Student: A lone histidine stands out in the site on this target, a YCII-related domain-containing protein. The target sequence is: MQFLLLVYLDATLLDTLPDGEADSMMRHCFANADVMHQQGQLLQAQQLEPATTARSVRVRSGAVRVSDGPFAETKEVLGGFNLIEAADMDEALRIAATFPWAATGCIEVRPVRDMHAVRRQVGAPAGDLSVQRHNVSVTSPNASGNVDAA

The starting design is a 72-residue minibinder: SDELEELLEEMEEAAEGNEEGPSYRALERIYAVRYERAESDEERREVIEAARLQLEALRELQERARRADSDS

Folding the sequences together gives this model.
């Protein structure tokens, strides 16, 4: 089963860390993520730019409305996500607890819907929009000469 | 709390035994701050339980990593 880990961070906790310790936490997190990725438990992981770069789009009264983020009123701010493979919610929660960000904020664990089943239920054609693990489409110049970016 | 202090000592021991492992010293500081900020005994107990569970999860992760290295 796939679960989305939504990482929310409390800057007031992060600010308590001495210089260099945040970098150390990040290096450990990458090392763990690399191992989980090799083992097939971590399908994708991304960090987001600061919330001050966010914008929201709504359509109201026939017009597109663009609002600047962030939500300065929130204590914990979305900073990234991980897409994981786990047998059940209990395993997903144990995986989430291995991230240091569980201490510095909150990790929301959400099951991902079976989109193949959703497509069948609504009569949509079969398709796959999920992130898949496969050969990297971008090749080094010395391997294939002239390449297109993926 | 005596329970929090015991958990923080366990994190410190883990940090000393694995200088390249998880950043236990950073986690120790974070949980201490959360405990100080807690406004009720229930919140303090929740902080202690969170620290215990995270330490347990990290130790299990490190143990699996050690076995994988010894098998390769």
């Amino acid at each position: 089963m796939q679960f989305l880990l939504l990482v929310y961070l409390d800057a007031t906790l992060l600010d308590t860390l001495p210089d260099g310790e945040a970098d150390s936490m990040m290096r450990h997190c990458f090392a763990n993520a690399d191992v989980m990725h090799q083992q097939g438990q971590l399908l994708q992981a991304q960090q987001l730019e600061p919330a001050t770069t966010a914008r929201s789009v709504r359509v109201r009264s026939g017009a597109v409305r663009v609002s600047d983020g962030p939500f300065a009123e929130t204590k914990e701010v979305l900073g990234g996500f991980n897409l994981i493979e786990a047998a059940d919610m209990d395993e997903a929660l144990r995986i989430a607890a291995t991230f240091p960000w569980a201490a510095t904020g909150c990790i929301e664990v959400r099951p991902v819907r079976d989109m193949h089943a959703v497509r069948r239920q609504v009569g949509a054609p079969a398709g796959d929009l999920s992130v898949q693990r496969h050969n990297v489409s971008v090749t080094s110049p010395n391997a294939s000469g002239n390449v297109d970016a993926a | 709390s005596d329970e929090l202090e015991e958990l923080l000592e366990e994190m410190e021991e883990a940090a000393e035994g694995n200088e390249e492992g998880p950043s236990y010293r950073a986690l120790e500081r974070i949980y201490a701050v959360r405990y100080e900020r807690a406004e009720s005994d229930e919140e303090r107990r929740e902080v202690i339980e969170a620290a215990r569970l995270q330490l347990e999860a990290l130790r299990e992760l490190q143990e699996r990593a050690r076995r994988a290295d010894s098998d390769s």

How do they meet?

Tutor: Every structure and outcome here is a model's prediction of the interface, not a laboratory measurement. That histidine is the target's His28. In binder helix 2, Ile30 rests against target Leu13, Leu17, Ala103 and Thr104, while Arg34 and Arg37 hydrogen-bond to target Ala103 and Thr12, respectively. In binder helix 3, Gln54 hydrogen-bonds to the backbone of target Ala97 and Phe99, and Leu58 and Leu61 cover target Thr98.

Student: What does S23I/I48V do to the binder?

Tutor: Predicted affinity increases, making this candidate the current lead. In helix 2, Ser23 touches target Met25, whereas Ile23 lies against target His28. Position 48 in helix 3 has no lasting target contact either way. A larger nonpolar side chain against the histidine ring plausibly explains the gain, though the two substitutions are not separated.

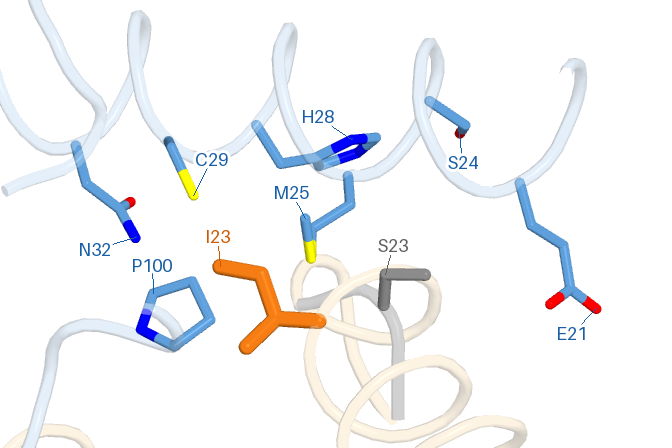
S23I is shown near target Met25 and His28, with the old side chain gray, the new one orange and target residues blue. Dashes in these pictures mark polar contacts in a single prediction; the description keeps to bonds found in a majority of the models.

Student: Building on that, what about I30L/E60R?

Tutor: It underperforms in silico, so the current lead stays. Leu30 reaches the same target residues as isoleucine. In helix 3, Glu60 only grazes target Arg94, and Arg60 puts a positive charge beside it. Repulsion may contribute, as may leucine's different branching.

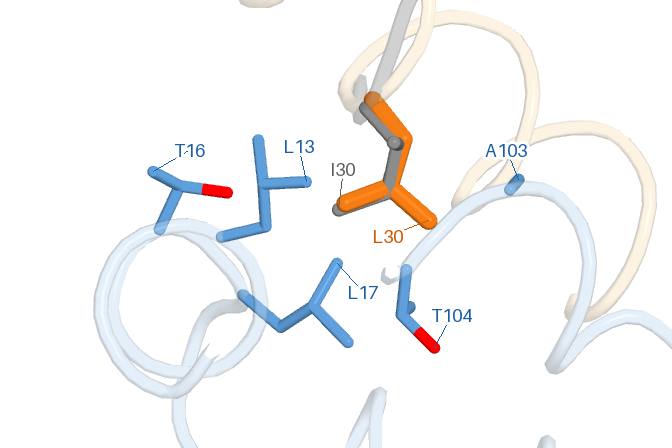
I30L is shown with target Leu13, Leu17, Ala103 and Thr104.

Student: How does Q54E/E60D/L61M, all in helix 3, fare?

Tutor: It is expected to be a much weaker binder and is dropped. Glu54 loses glutamine's hydrogen bonds to the backbone of target Ala97 and Phe99. An amide can donate hydrogen bonds to backbone carbonyls and a carboxylate cannot, which is a likely cause. Meanwhile, Asp60 has no steady partner, and Met61 keeps target Thr98 while adding Asn32.

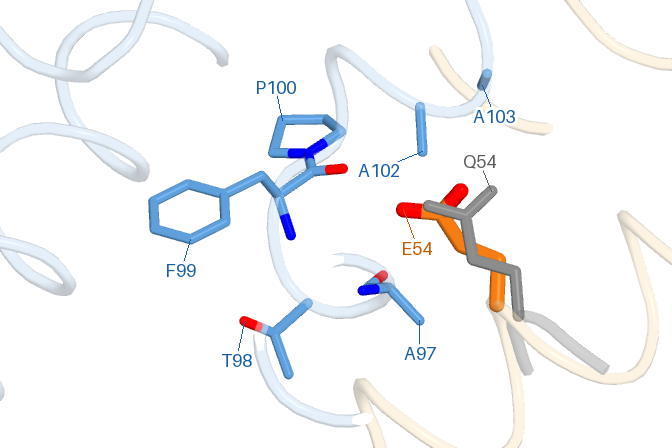
Q54E is shown beside target Ala97, Phe99 and Pro100.

Student: And Y31M/R34Q, in helix 2?

Tutor: This pair is computed to be highly unfavorable. In the current lead, Tyr31 leans on target Ala103, while Arg34 bonds to that alanine's backbone and lies along target Leu13. The candidate cannot be placed reliably on the target, so its new contacts are unknown. Losing the ring, the long hydrogen-bond donor or both could be responsible.

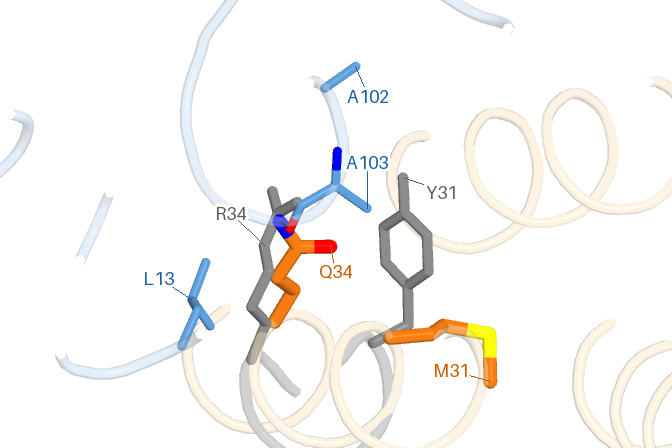
Y31M/R34Q is shown with target Leu13, Ala102 and Ala103.

Student: What happens with A51G/L53F, in helix 3?

Tutor: It outperforms in silico and becomes the current lead. Neither original residue holds a target contact, nor does Gly51, but Phe53 reaches target Leu93, Arg94 and Ala97. Its ring probably covers nonpolar surface that leucine leaves open, including the arginine's hydrocarbon stem. Elsewhere, binder Glu20 gains contact with target His28, and binder Leu61 with target Asn32.

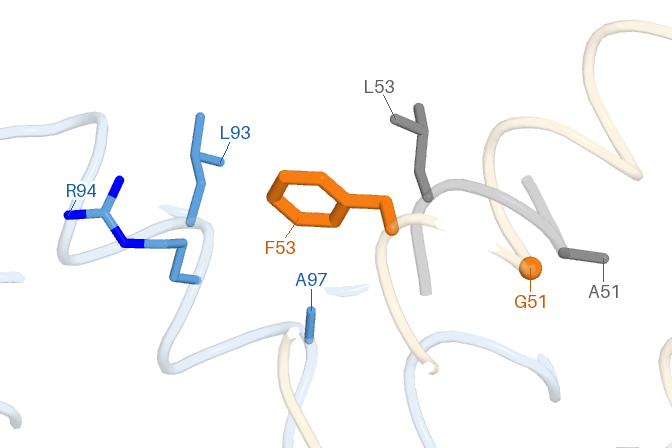
A51G/L53F is shown with target Leu93, Arg94 and Ala97.

Student: Where does L58Y/R64K leave things?

Tutor: Predicted affinity decreases, and neither substitution is kept. Tyr58 retains leucine's contact with target Thr98 and adds a hydrogen bond to its backbone. However, Lys64 gives up arginine's faint touch on target Gln41, and binder Leu27 loses target Pro100. The bulky ring may disturb neighboring packing more than its new bond repays.

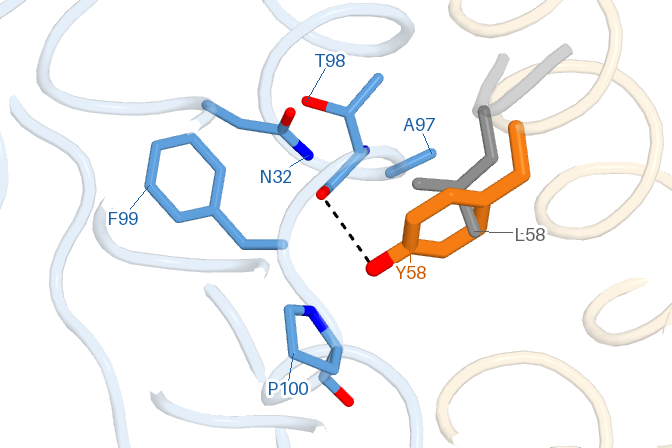
L58Y is shown near target Asn32, Thr98 and Pro100.

Student: What is the prediction for A26F/Q54Y?

Tutor: It is expected to hurt badly. Ala26, in helix 2, nestles against target Leu17 and Met25, with a backbone hydrogen bond to target Glu21. No trustworthy arrangement emerges for the candidate, so I can only infer that the rings crowd the interface, or that losing Gln54's bonds is costly.

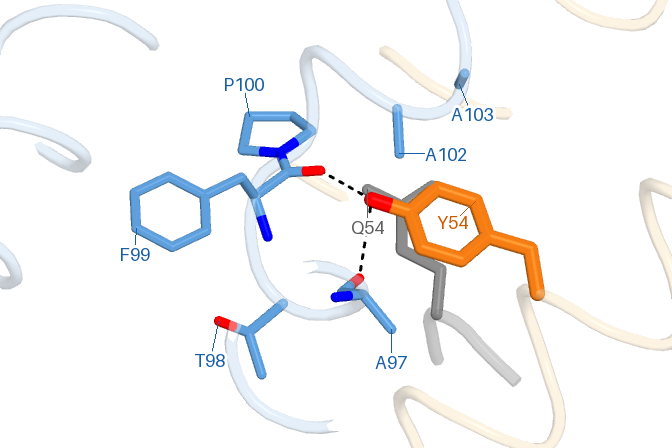
Q54Y is shown with target Ala97, Phe99 and Ala103.

Student: How about V33N/L58V?

Tutor: This candidate is expected to be a weaker binder. In helix 2, Asn33 swaps valine's packing against target Thr16 for a hydrogen bond, while the shorter Val58 still meets target Thr98. Binder Ile30 loses target Leu13, and binder Phe53 loses target Leu93, suggesting looser nonpolar packing along both helices.

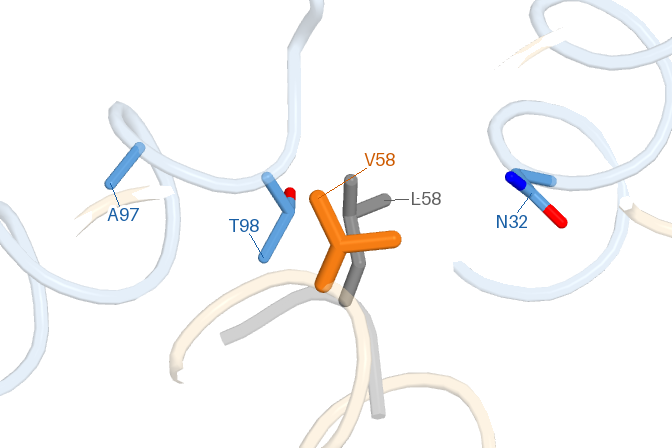
L58V is shown beside target Asn32, Ala97 and Thr98.

Student: What comes of L27M/R29N/F53L?

Tutor: Predicted affinity decreases sharply. In helix 2, Met27 loses leucine's contact with target Pro100, and Asn29 trades arginine's salt bridge with target Glu21 for hydrogen bonds to target Thr16. Returning to Leu53 vacates the target patch around Leu93. Any of these losses could matter, and the new bonds apparently do not compensate.

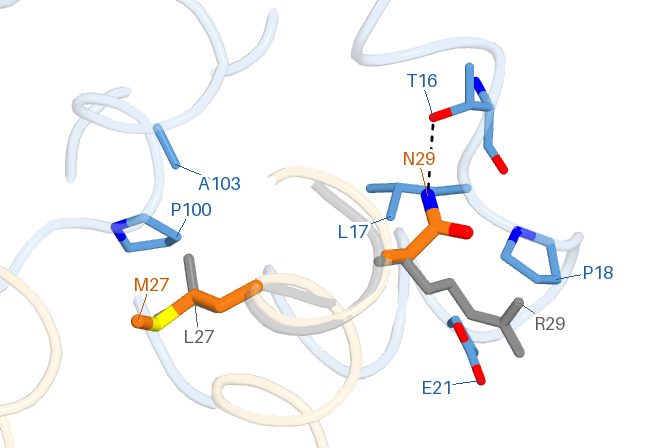
L27M/R29N is shown with target Thr16, Glu21 and Pro100.

Student: And E19R/Q54D/R64P?

Tutor: It underperforms by a wide margin in silico. Arg19, in a binder loop, preserves the backbone hydrogen bond to target His28. Asp54, shorter than glutamine and lacking its donor group, loses the bonds to target Ala97 and Phe99. Pro64 makes no stable target contact and may also distort helix 3.

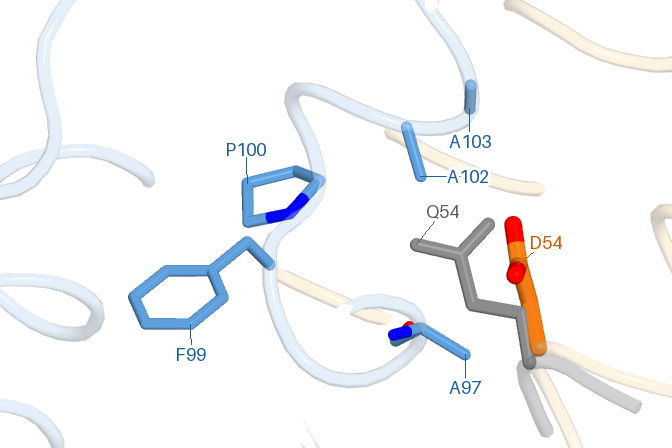
Q54D is shown near target Ala97, Phe99 and Ala102.

Student: What does Y31R/V33L/R64Y give?

Tutor: The combination is computed to be strongly unfavorable. The local contacts do not explain it: Arg31 still meets target Ala103, Leu33 adds target Leu13 to Thr16, and Tyr64 bonds to target Gln39. Farther away, binder Glu19 and Pro22 both let go of target His28, which might reflect a shift in how the binder sits.

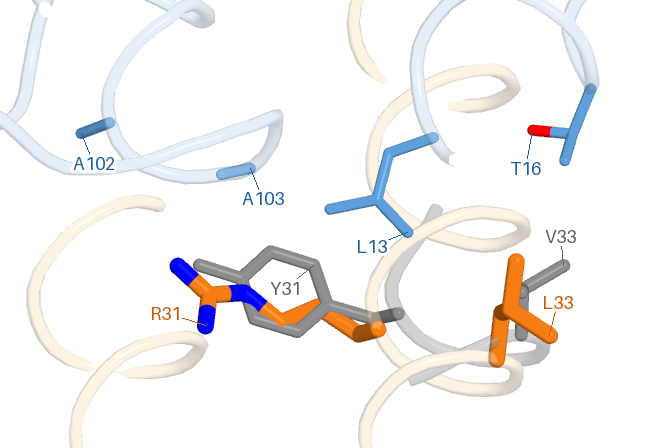
Y31R/V33L is shown with target Leu13, Thr16 and Ala103.

Student: How does I30F/L61V compare with the current lead?

Tutor: It is expected to be a far weaker binder. Phe30 keeps isoleucine's partners and adds target Leu14 and Met25, but the shorter Val61 loses target Asn32, and binder Phe53 slips off target Leu93 and Arg94. Perhaps the larger ring wedges the surfaces apart, gaining contacts locally at a cost elsewhere.

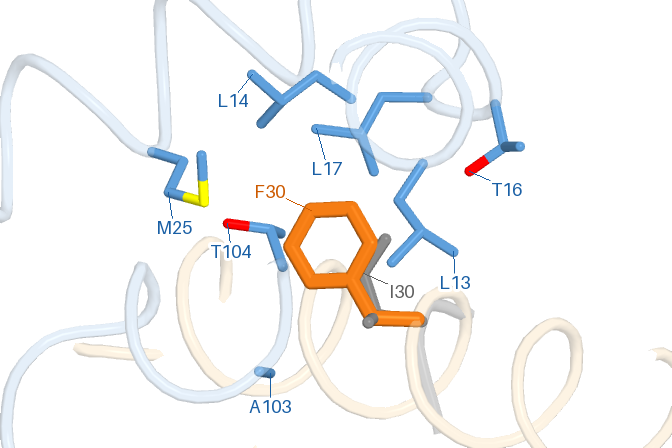
I30F is shown among target Leu13, Leu14, Leu17 and Met25.

Student: What about A26K/I30M?

Tutor: That pair is expected to hurt considerably. Lys26 forms a salt bridge with target Glu21 and a hydrogen bond to target Ser24, but loses alanine's contact with target Leu17. Binder Pro22 also parts from target Ser24 and His28, so lysine may need too much room. Met30 retains isoleucine's partners, though its flexible chain may cost more to hold still.

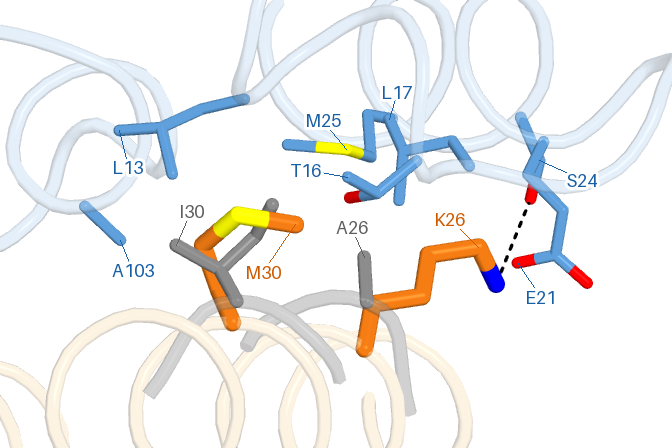
A26K/I30M is shown with target Leu17, Glu21, Ser24 and Met25.

Student: And L27I/L58I/R64E?

Tutor: It underperforms in silico. Ile27 keeps target Pro100 and adds Ala103, Ile58 keeps target Thr98, and Glu64 loses only a glancing contact with target Gln41. These contacts offer no clear reason. Isoleucine generally favors helices less than leucine does, which might contribute.

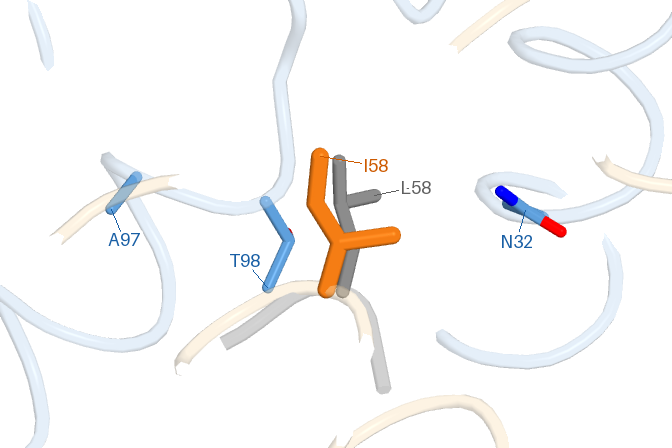
L58I is shown near target Asn32, Ala97 and Thr98.

Student: What follows from E19H/A26Y/Q54F?

Tutor: Predicted affinity decreases steeply. The modelled complex is too uncertain to read new contacts from. Phe54 has no side-chain group to replace glutamine's hydrogen bonds, and Tyr26 may not fit where alanine meets target Leu17 and Met25. The part played by His19 cannot be separated out.

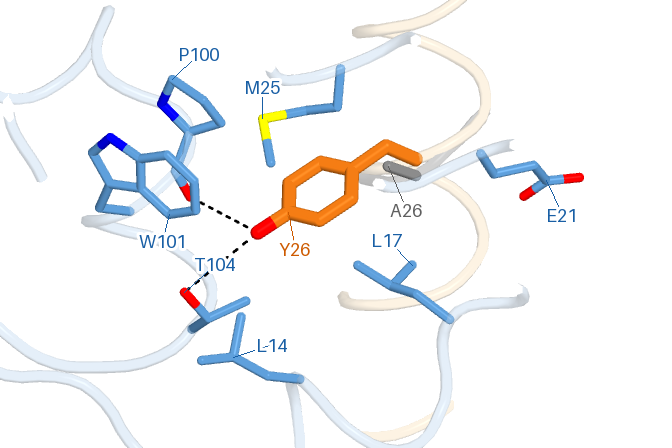
A26Y is shown with target Leu17, Glu21 and Met25.

Student: How does R37Q/L58F turn out?

Tutor: It is computed to be unfavorable, leaving the current lead in place. Arg37, in helix 2, hydrogen-bonds to both the side chain and backbone of target Thr12, whereas the shorter Gln37 hardly reaches it. Phe58 adds target Pro100 to Thr98, but binder Leu61 loses target Asn32. The lost bonds may outweigh the added packing.

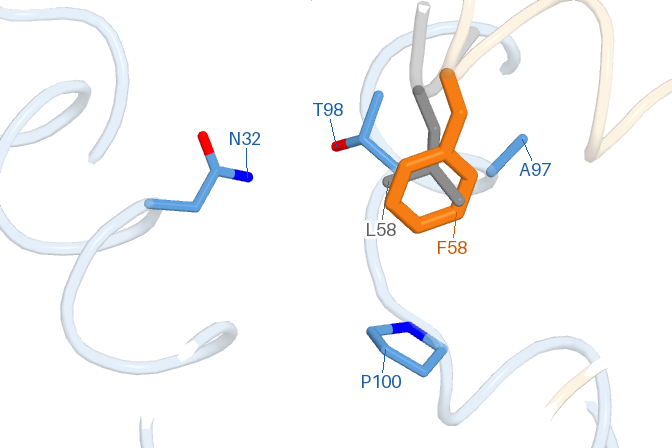
L58F is shown beside target Asn32, Thr98 and Pro100.

Student: What does E19D/A26P/A65N do?

Tutor: This candidate is expected to be a stronger binder and becomes the current lead. Pro26 keeps alanine's contacts with target Leu17 and Met25, and sits against target Glu21 in place of the backbone hydrogen bond. Its compact ring may suit this spot early in helix 2, where proline is more easily tolerated. Asp19 loses the bond to target His28, but binder Glu20 gains one, and binder Ile23 adds target Pro100. Asn65 just brushes target Val35, where alanine has no steady contact. No single substitution can take the credit.

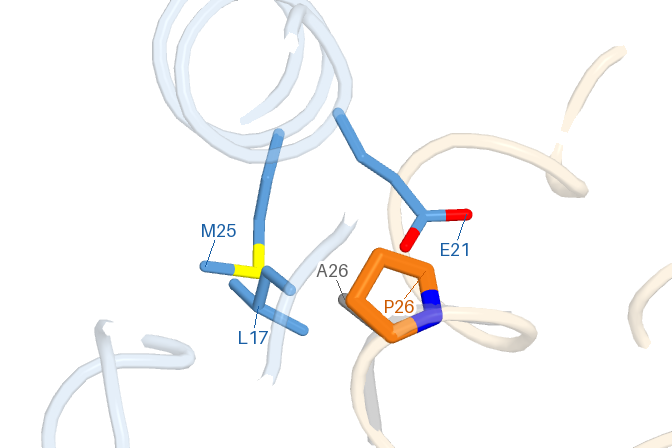
A26P is shown with target Leu17, Glu21 and Met25.

Student: Which design comes out best overall?

Tutor: That one, carrying E19D/S23I/A26P/I48V/A51G/L53F/A65N. It far outperforms the start in silico, and its interface is predicted with confidence. Its sequence is: SDELEELLEEMEEAAEGNDEGPIYRPLERIYAVRYERAESDEERREVVEAGRFQLEALRELQERNRRADSDS

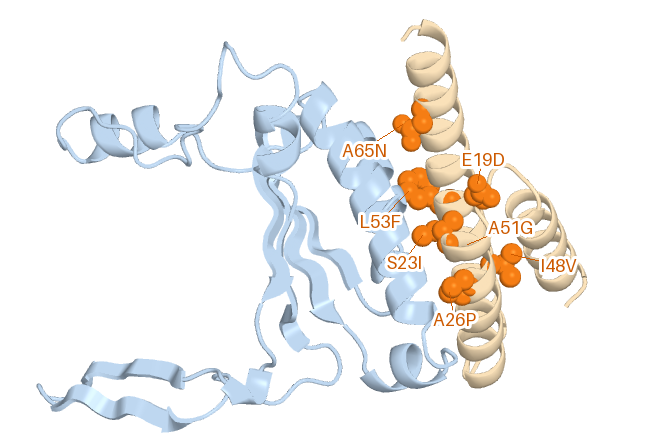
The whole final complex is shown with the target pale blue, the binder pale orange and side chains that differ from the start as orange spheres.

Student: So what does this target want from a binder?

Tutor: The predictions favor closely fitted nonpolar side chains on two helices, supported by hydrogen bonds to the target's backbone. On binder helix 2, that means Ile23 against target His28, a compact residue such as Pro26 by target Leu17 and Met25, Leu27 on target Pro100, and Ile30 and Tyr31 around target Ala103. Binder arginines 29, 34 and 37 supply long polar links to target Glu21, Ala103 and Thr12, respectively. On binder helix 3, they favor an aromatic ring at 53 over target Leu93, Arg94 and Ala97, glutamine at 54 for the backbone of target Ala97 and Phe99, and leucines at 58 and 61 on target Thr98.

They disfavor acidic or aromatic replacements for binder Gln54, large side chains at 26, reshaping Ile30 or Leu58, and shortening those arginines. Because the substitutions come in groups, each preference is an inference. An extra contact or hydrogen bond is not enough by itself, since many candidates gain one while their predicted affinity falls.